Side-chain edits in a nanobody modelled against PqqD

The starting design was a nanobody (VHH) directed at PqqD, a peptide chaperone of pyrroloquinoline quinone biosynthesis in Pseudomonadota. All structures and all effects on binding were computed, not measured. Residues are numbered sequentially along each chain, and all edits were made in the binder.

Target sequence: MRRGEVGASKTLSRADRPRLPAYVRLQRDETRESWVLQGPERVLLLDETSKEILDLCNGERSVAAIVTMLCEAYDAPVAVIEQDVLAVLRLLADKRLLDWRASDETA

Starting design: QVQLQESGGGLVQAGGSLRLSCAASGRTGSLYAMGWFRQAPGKEREFVATISWSGGSTYYTDSVKGRFTISRDNAKNTVYLQMNSLKPDDTAVYYCAADVFEDIGGSPYYEADYWGQGTQVTVSS

In silico complex, binder last:
């Protein structure tokens, strides 16, 4: 079942607003001195880039807005940053570790 | 529906170097972390190294720290293991693995969804 989608594409896009599902936790693992994404069946060891992206995923920011905020942190073309953000978020959504609110187009 | 194919294994003298490669194909867009495991004769498979999606985080088992370097090229869907200062104890079948994760059920700390067929590394004294 896809949460938050009404008539939207089944693939996360730049207009969608990603968020962590209630059953997924972003946690600091002090033993490994790293961040982890804890889901129901597995723990995923995150890199700093993925952690920074997920920190911006509050269900209100679109992917496009997240990319804009990240461009100042990375010396790379905006299109490369967007491709990378979409790739990692779609990957996590495919693992059911991320969901999103559809663009709503109401704005 | 991910296939992993290792290459670069072989016979090398102690103190020598080898570079392993692993090409991923299929639904590679679902792979967050990639890594290497190894299995010596008569031993259980053990974790060697993992690299995060961006390449910004790497983790190594203690016995290879400072000698092995994992890297990845996402444009080629390929992960590498540069092995320097090889020792006879490094002799094993090396397996490429993806997606590397920690199992909540208390299994080995690292596991993976997909595995290659393995490549033999033999370090002679």
């Amino acid at each position: 079942m896809r949460r938050g989608e009404v008539g939207a594409s089944k693939t996360l896009s730049r207009a969608d607003r990603p968020r962590l599902p209630a059953y997924v936790r972003l946690q600091r693992d002090e033993t490994r001195e790293s961040w982890v994404l804890q889901g129901p069946e597995r723990v995923l060891l995150l890199d700093e880039t993925s952690k920074e992206i997920l920190d911006l995923c509050n269900g209100e920011r679109s992917v496009a807005a997240i990319v804009t905020m990240l461009c100042e942190a990375y010396d790379a073309p905006v299109a490369v940053i967007e491709q990378d953000v979409l790739a990692v978020l779609r990957l996590l959504a495919d693992k059911r570790l991320l969901d999103w609110r559809a663009s709503d187009e109401t704005a | 529906q991910v296939q992993l194919q290792e290459s670069g294994g072989g016979l090398v003298q102690a103190g020598g170097s080898l570079r392993l490669s692993c090409a991923a194909s299929g639904r590679t867009g679902s792979l967050y972390a990639m890594g290497w495991f190894r299995q010596a004769p008569g031993k259980e498979r053990e974790f060697v190294a993992t690299i995060s999606w961006s390449g910004g985080s790497t983790y190594y088992t203690d016995s290879v720290k400072g000698r092995f370097t994992i890297s990845r090229d996402n444009a080629k869907n390929t992960v590498y293991l540069q092995m320097n200062s090889l020792k006879p104890d490094d002799t094993a079948v090396y397996y490429c693995a993806a997606d590397v994760f920690e199992d909540i059920g208390g299994s080995p700390y690292y596991e993976a969804d997909y595995w290659g067929q393995g490549t033999q590394v033999t370090v002679s004294s």

In CDR1, binder Tyr32 lay against target Leu44, Leu46, Ser50 and Leu91 and hydrogen-bonded to Ser50 and the Asp47 backbone, while the binder Ser30 backbone bonded to target Lys95. In CDR2, Ser52, Ser54 and Ser57 gathered around target Asp47, and Trp53 rested on target Asp84 and Val88. CDR3 followed the target's Glu41–Val43 segment through Phe101, Glu102 and Ile104, and binder Asp99 and Asp113 formed salt bridges with target Lys95 and Arg42, respectively. This design was the first lead.

Variant 1. With p.Leu31Met and p.Tyr32Asn, predicted binding came out far weaker than for the current lead, and no reliable pose was obtained. Binder Leu31 had only grazed target Leu91, whereas Tyr32 had covered three leucines. Asparagine is probably too short and polar to replace that ring, although the two edits were not separated.

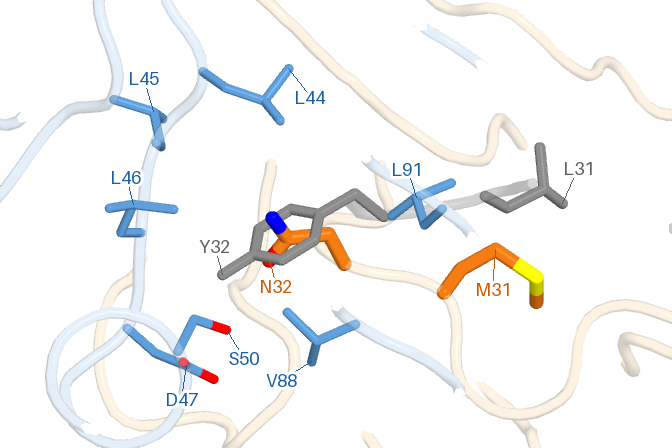
Close-up of p.Tyr32Asn and p.Leu31Met near target Leu44, Leu46, Asp47 and Leu91, with old side chains in gray, new ones in orange and target residues in blue. The close-ups each come from a single predicted structure, whose polar contacts are dashed; the text goes by what most predictions agree on, which may be fewer bonds.

Variant 2. Taken together, p.Arg27Lys and p.Ser57Asp appeared to disfavor binding strongly in the prediction, leaving the binder's position uncertain. Binder Arg27 had made no lasting contact, but Ser57 had sat against target Asp47. A second carboxylate there would plausibly be repelled.

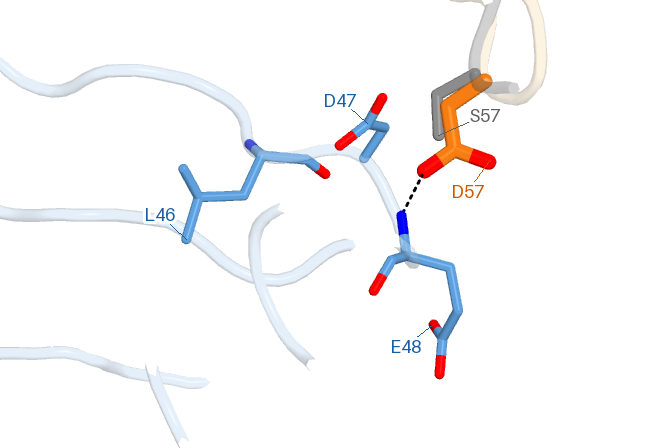
Close-up of p.Ser57Asp with target Leu46, Asp47 and Glu48.

Variant 3. Introducing p.Trp53Leu and p.Ile104Thr gave essentially no shift in predicted binding, and the lead was unchanged. Binder Leu53 only brushed target Asp47 and Val88, giving up the tryptophan's packing. Thr104 kept the backbone bond to target Glu41 and added hydrogen bonds to the Pro40 and Glu41 backbone, but lost contact with Val43. Binder Tyr32 also lost its bond to the Asp47 backbone and its packing against Ser50. Gains and losses may have cancelled.

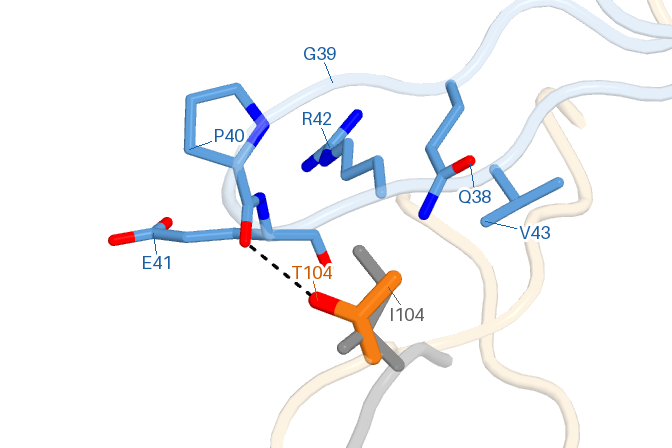
Close-up of p.Ile104Thr with target Pro40, Glu41, Arg42 and Val43.

Variant 4. With p.Tyr32Lys and p.Phe101Leu, modelled binding fell far below that of the current lead, and the complex could not be placed with confidence. Both edits removed a ring, one from the target's leucine patch and one from target Arg42. Lysine would also bring charge onto a nonpolar surface near target Lys95. Either edit could have been responsible.

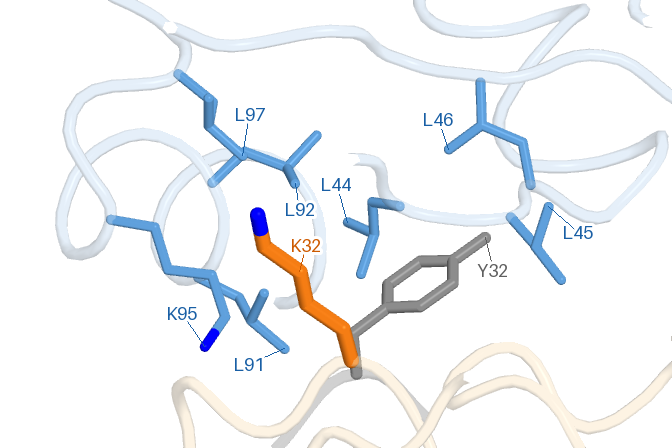
Close-up of p.Tyr32Lys, with the variant laid onto the earlier design's pose, near target Leu44, Leu46, Leu91 and Lys95.

Variant 5. As a pair, p.Tyr32Arg and p.Glu102Ser were predicted to disfavor binding heavily, and no dependable pose emerged. Arginine offers a flat end group, but its charge is poorly suited to the leucines that binder Tyr32 had covered. Serine could not reproduce the salt bridge between binder Glu102 and target Arg32, so two contact sites were probably disturbed at once.

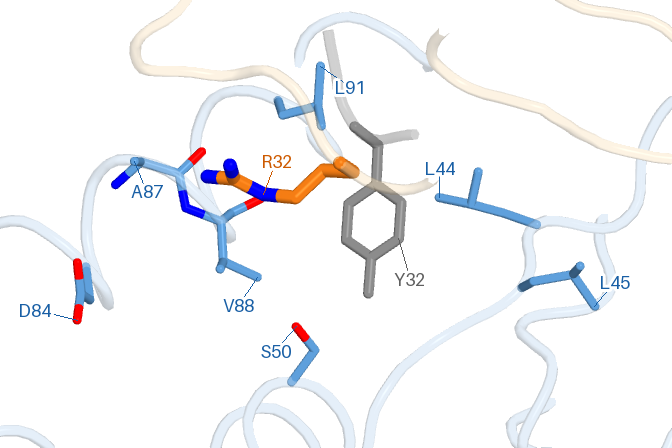
Close-up of p.Tyr32Arg with target Leu44, Ser50, Val88 and Leu91.

Variant 6. Introducing p.Phe101Ile and p.Tyr110Leu brought a steep decline in predicted binding, with no well-defined complex. Binder Phe101 had lain against target Arg42, and Tyr110 had lightly touched target Arg32. Aromatic faces pair well with arginine's guanidinium group, an interaction that branched aliphatic side chains cannot reproduce and whose loss may explain the decline.

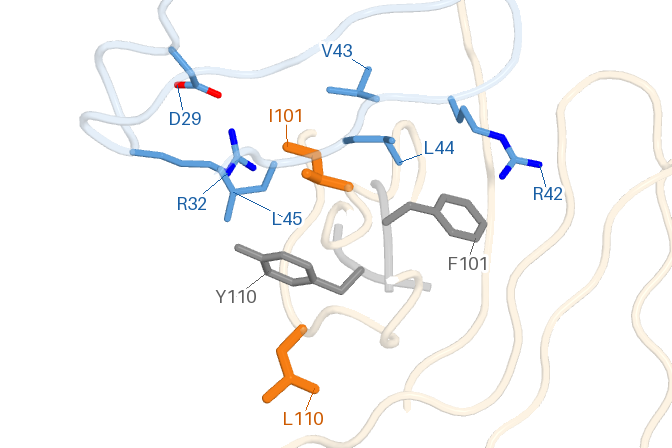
Close-up of p.Phe101Ile and p.Tyr110Leu with target Arg32, Arg42, Val43 and Leu44.

Variant 7. With p.Trp53Leu and p.Ser54Asn, predicted binding came out stronger, and this variant became the current lead. Binder Leu53 skimmed target Asp47, Val88 and Leu91 instead of resting on Asp84 and Val88. Asn54 kept the backbone bond and packing at target Asp47 but lacked the serine's side-chain bond, and binder Tyr110 settled against target Arg32. These contacts did not clearly explain the gain. Leu53 had also been present in the neutral variant 3, hinting at a role for Asn54 or the combination.

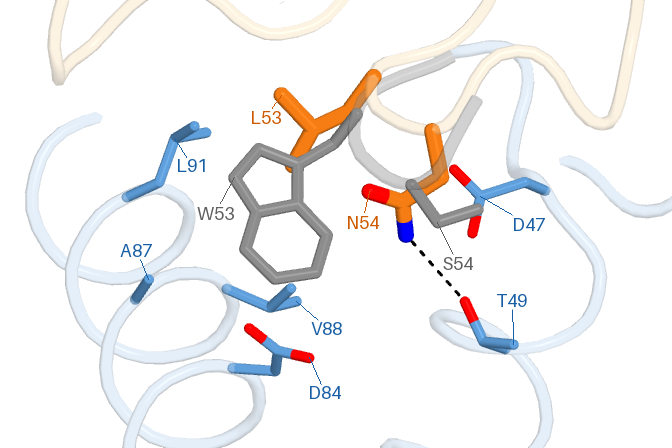
Close-up of p.Trp53Leu and p.Ser54Asn with target Asp47, Asp84, Val88 and Leu91.

Variant 8. Taken together, p.Tyr32Ser and p.Gly56His appeared in the model to disfavor binding greatly. In the lead, binder Tyr32 covered target Leu44, Leu46 and Leu91 and hydrogen-bonded to Asp47 and Ser50. Ser32 retained only the Leu91 contact. Binder His56, like the glycine, scarcely reached target Asp47, which made the missing ring the likelier cause.

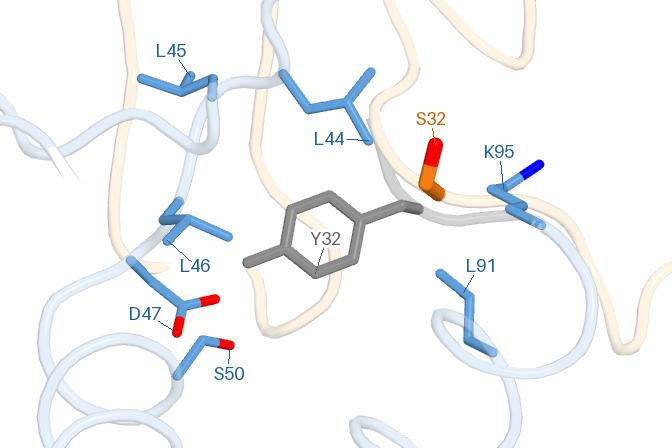
Close-up of p.Tyr32Ser with target Leu44, Leu46, Asp47, Ser50 and Leu91.

Variant 9. Introducing p.Glu102Tyr and p.Ile104Thr improved predicted binding, and both edits were carried forward in the new lead. Binder Glu102 had paired with target Arg32 but sat close to the like-charged Asp29. Tyr102 hydrogen-bonded to Asp29, lay against Arg32 and Val43, and kept the backbone bond to Val43, plausibly turning a repulsion into an attraction. Binder Thr104 preserved the packing against target Gln38 and Glu41–Val43, though not the backbone bond to Glu41. Elsewhere, the backbones of binder Leu53, Gly55 and Gly56 gained bonds to target Asp47, while Tyr110 lost its packing against Arg32. Neither edit was tested alone.

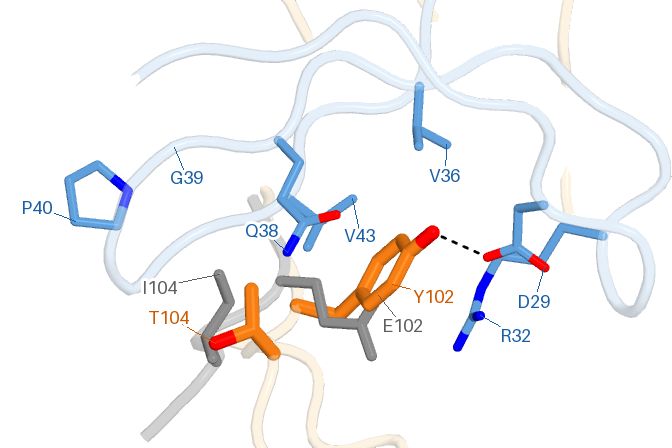
Close-up of p.Ile104Thr and p.Glu102Tyr with target Asp29, Arg32, Gln38 and Val43.

Variant 10. With p.Thr104Ile and p.Asp113Leu, computed binding was much weaker than for the current lead. Binder Leu113 could not maintain the salt bridge to target Arg42 and made only glancing contact. Ile104 touched target Gln38 and Val43 but no longer Glu41 or Arg42, and binder Gly55 lost its bond to target Asp47. Because earlier leads had accommodated Ile104, the lost charge pair was the more probable cause.

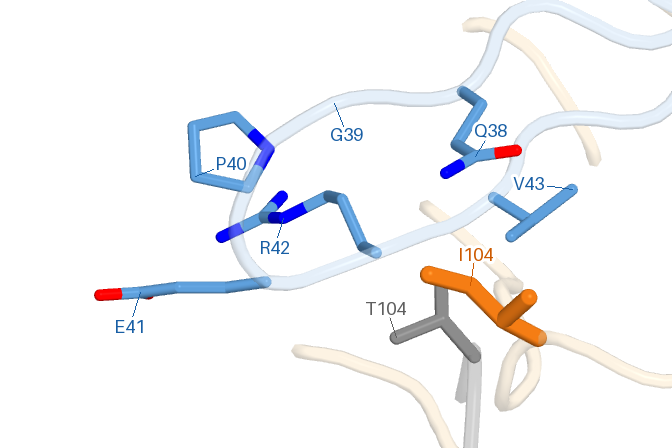
Close-up of p.Thr104Ile with target Gln38, Glu41, Arg42 and Val43.

Variant 11. In combination, p.Ser30Asp and p.Tyr32His were predicted to disfavor binding sharply, and the pose became unreliable. Binder Ser30 had bonded to target Lys95 through its backbone, and an aspartate there might meet target Asp94 as well as the lysine. Histidine, although aromatic, is smaller and more polar than tyrosine and may not span both the leucines and the hydrogen-bond partners.

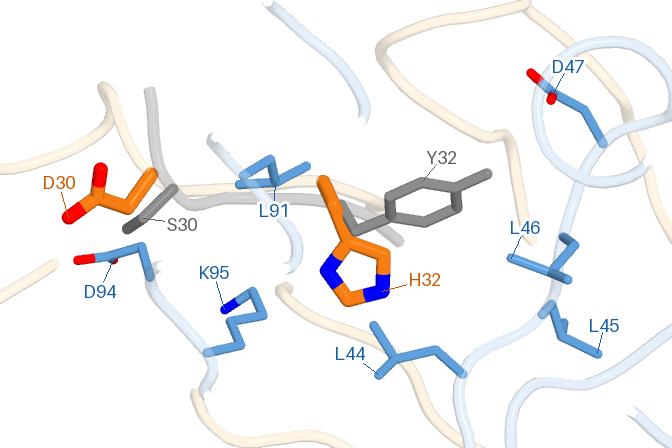
Close-up of p.Tyr32His and p.Ser30Asp with target Leu44, Leu46, Leu91, Asp94 and Lys95.

Variant 12. Introducing p.Val100Ala and p.Tyr102Trp produced a large decline in modelled binding. Binder Ala100 lost the valine's faint contact with target Leu44. Trp102 lay against target Arg32 and Leu45 and kept the backbone bond to Val43, but lost the Val43 packing and the bond to Asp29. At target Asp47, binder Asn54 gained a bond while Leu53 and Gly55 lost theirs. A larger ring seemed not to make up for the tyrosine hydroxyl.

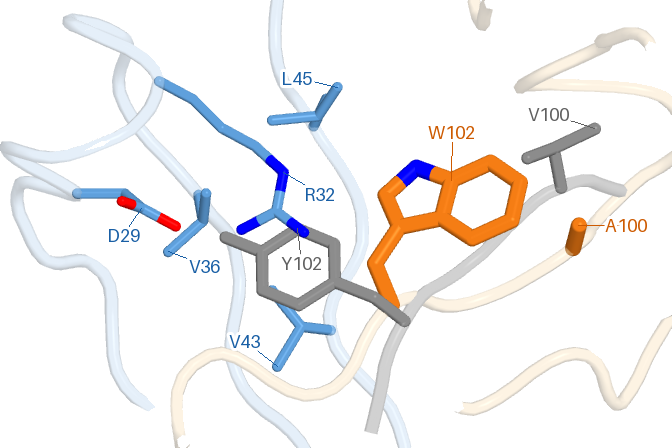
Close-up of p.Tyr102Trp and p.Val100Ala with target Asp29, Arg32, Val43 and Leu45.

Variant 13. With p.Ser52Thr and p.Tyr110Val, predicted binding came out far weaker than for the current lead. Binder Thr52 kept the serine's contacts with target Asp47, but Leu53 and Asn54 lost their backbone bonds to it, and Asn54 its packing, perhaps because the added methyl shifted the loop. Val110 lost the tyrosine's hydrogen bond to target Arg32. New packing of binder Ser57 against target Asp47, and of Tyr59 and Tyr102 against Leu45, did not compensate.

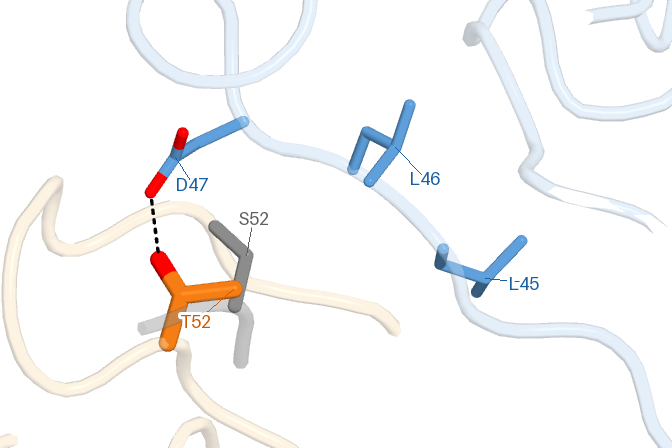
Close-up of p.Ser52Thr with target Leu45, Leu46 and Asp47.

Variant 14. Taken together, p.Leu31Ile and p.Tyr32Met appeared to disfavor computed binding by a wide margin. Binder Ile31 grazed target Leu91 as before. Met32 reached target Leu44, Leu91, Leu92 and Lys95, but left Leu46 and made none of the tyrosine's hydrogen bonds. Binder Ser52 and Leu53 loosened their hold on target Asp47, although Tyr110 regained packing against Arg32. Hydrophobicity alone thus seemed insufficient at binder position 32.

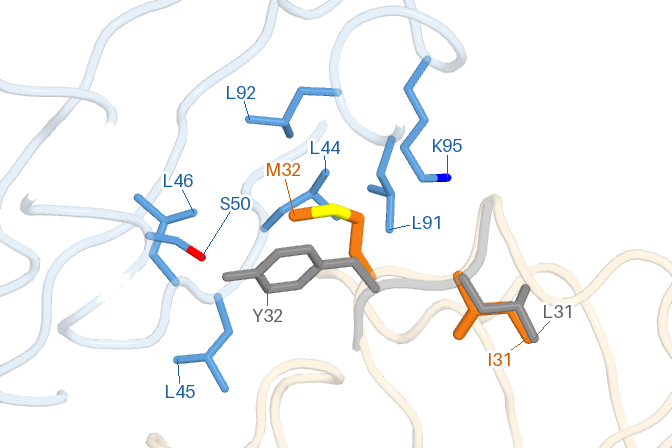
Close-up of p.Tyr32Met and p.Leu31Ile with target Leu44, Leu46, Leu91, Leu92 and Lys95.

Variant 15. Introducing p.Ser30Lys and p.Phe101Leu led to a severe decline in predicted binding and an unresolved pose. Lysine at binder position 30 would put a positive charge near target Lys95, while leucine again removed the ring from target Arg42. Both were plausible liabilities.

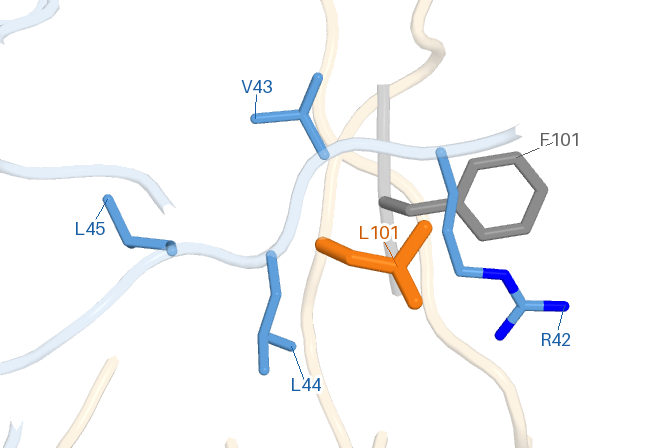
Close-up of p.Phe101Leu with target Arg42, Val43 and Leu44.

Variant 16. With p.Gly55Lys and p.Tyr102His, modelled binding was far weaker than for the current lead, and no trustworthy pose was found. Binder Gly55 had bonded to target Asp47 through its backbone, possibly in a conformation that lysine adopts less readily. Histidine may have been too short to reach target Asp29 as Tyr102 had.

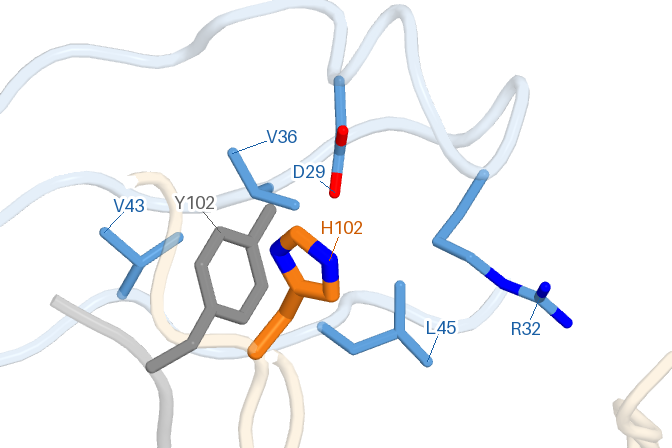
Close-up of p.Tyr102His with target Asp29, Arg32 and Val43.

The best design overall was variant 9, carrying p.Trp53Leu, p.Ser54Asn, p.Glu102Tyr and p.Ile104Thr. Its predicted binding was far stronger than that of the starting design, although its interface was modelled with only moderate confidence.

Final design: QVQLQESGGGLVQAGGSLRLSCAASGRTGSLYAMGWFRQAPGKEREFVATISLNGGSTYYTDSVKGRFTISRDNAKNTVYLQMNSLKPDDTAVYYCAADVFYDTGGSPYYEADYWGQGTQVTVSS

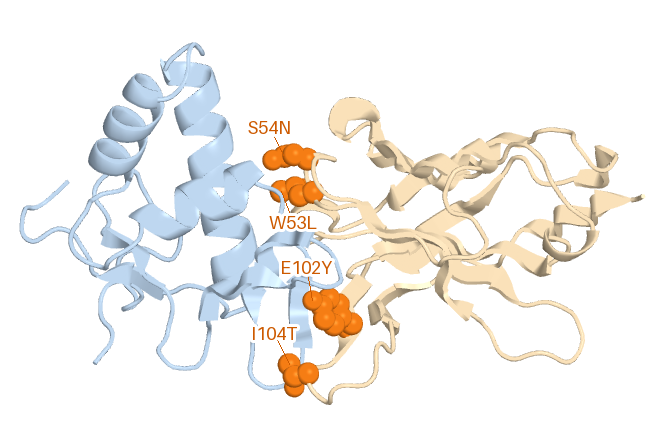
The whole final complex, with the target in pale blue, the binder in pale orange and the side chains that differ from the start as orange spheres.

Since edits came in pairs, preferences at single positions remain inferences. The predictions favored tyrosine at binder position 32, with its ring on target Leu44, Leu46 and Leu91 and hydrogen bonds to Asp47 and Ser50; every variant replacing it fared far worse. Around target Asp47, they favored an uncharged CDR2 offering hydrogen bonds from Ser52 and the backbone of Leu53, Asn54, Gly55 and Gly56. In CDR3, they favored Phe101 and Asp113 at target Arg42, Asp99 opposite Lys95, Tyr102 bridging Asp29 and Arg32, Tyr110 near Arg32, and Thr104 along Glu41–Val43. The changes to avoid, on these predictions, were replacing the rings at binder positions 32, 101, 102 and 110, removing the charge at 113, adding charge at 30, 55 or 57, and adding bulk at 52.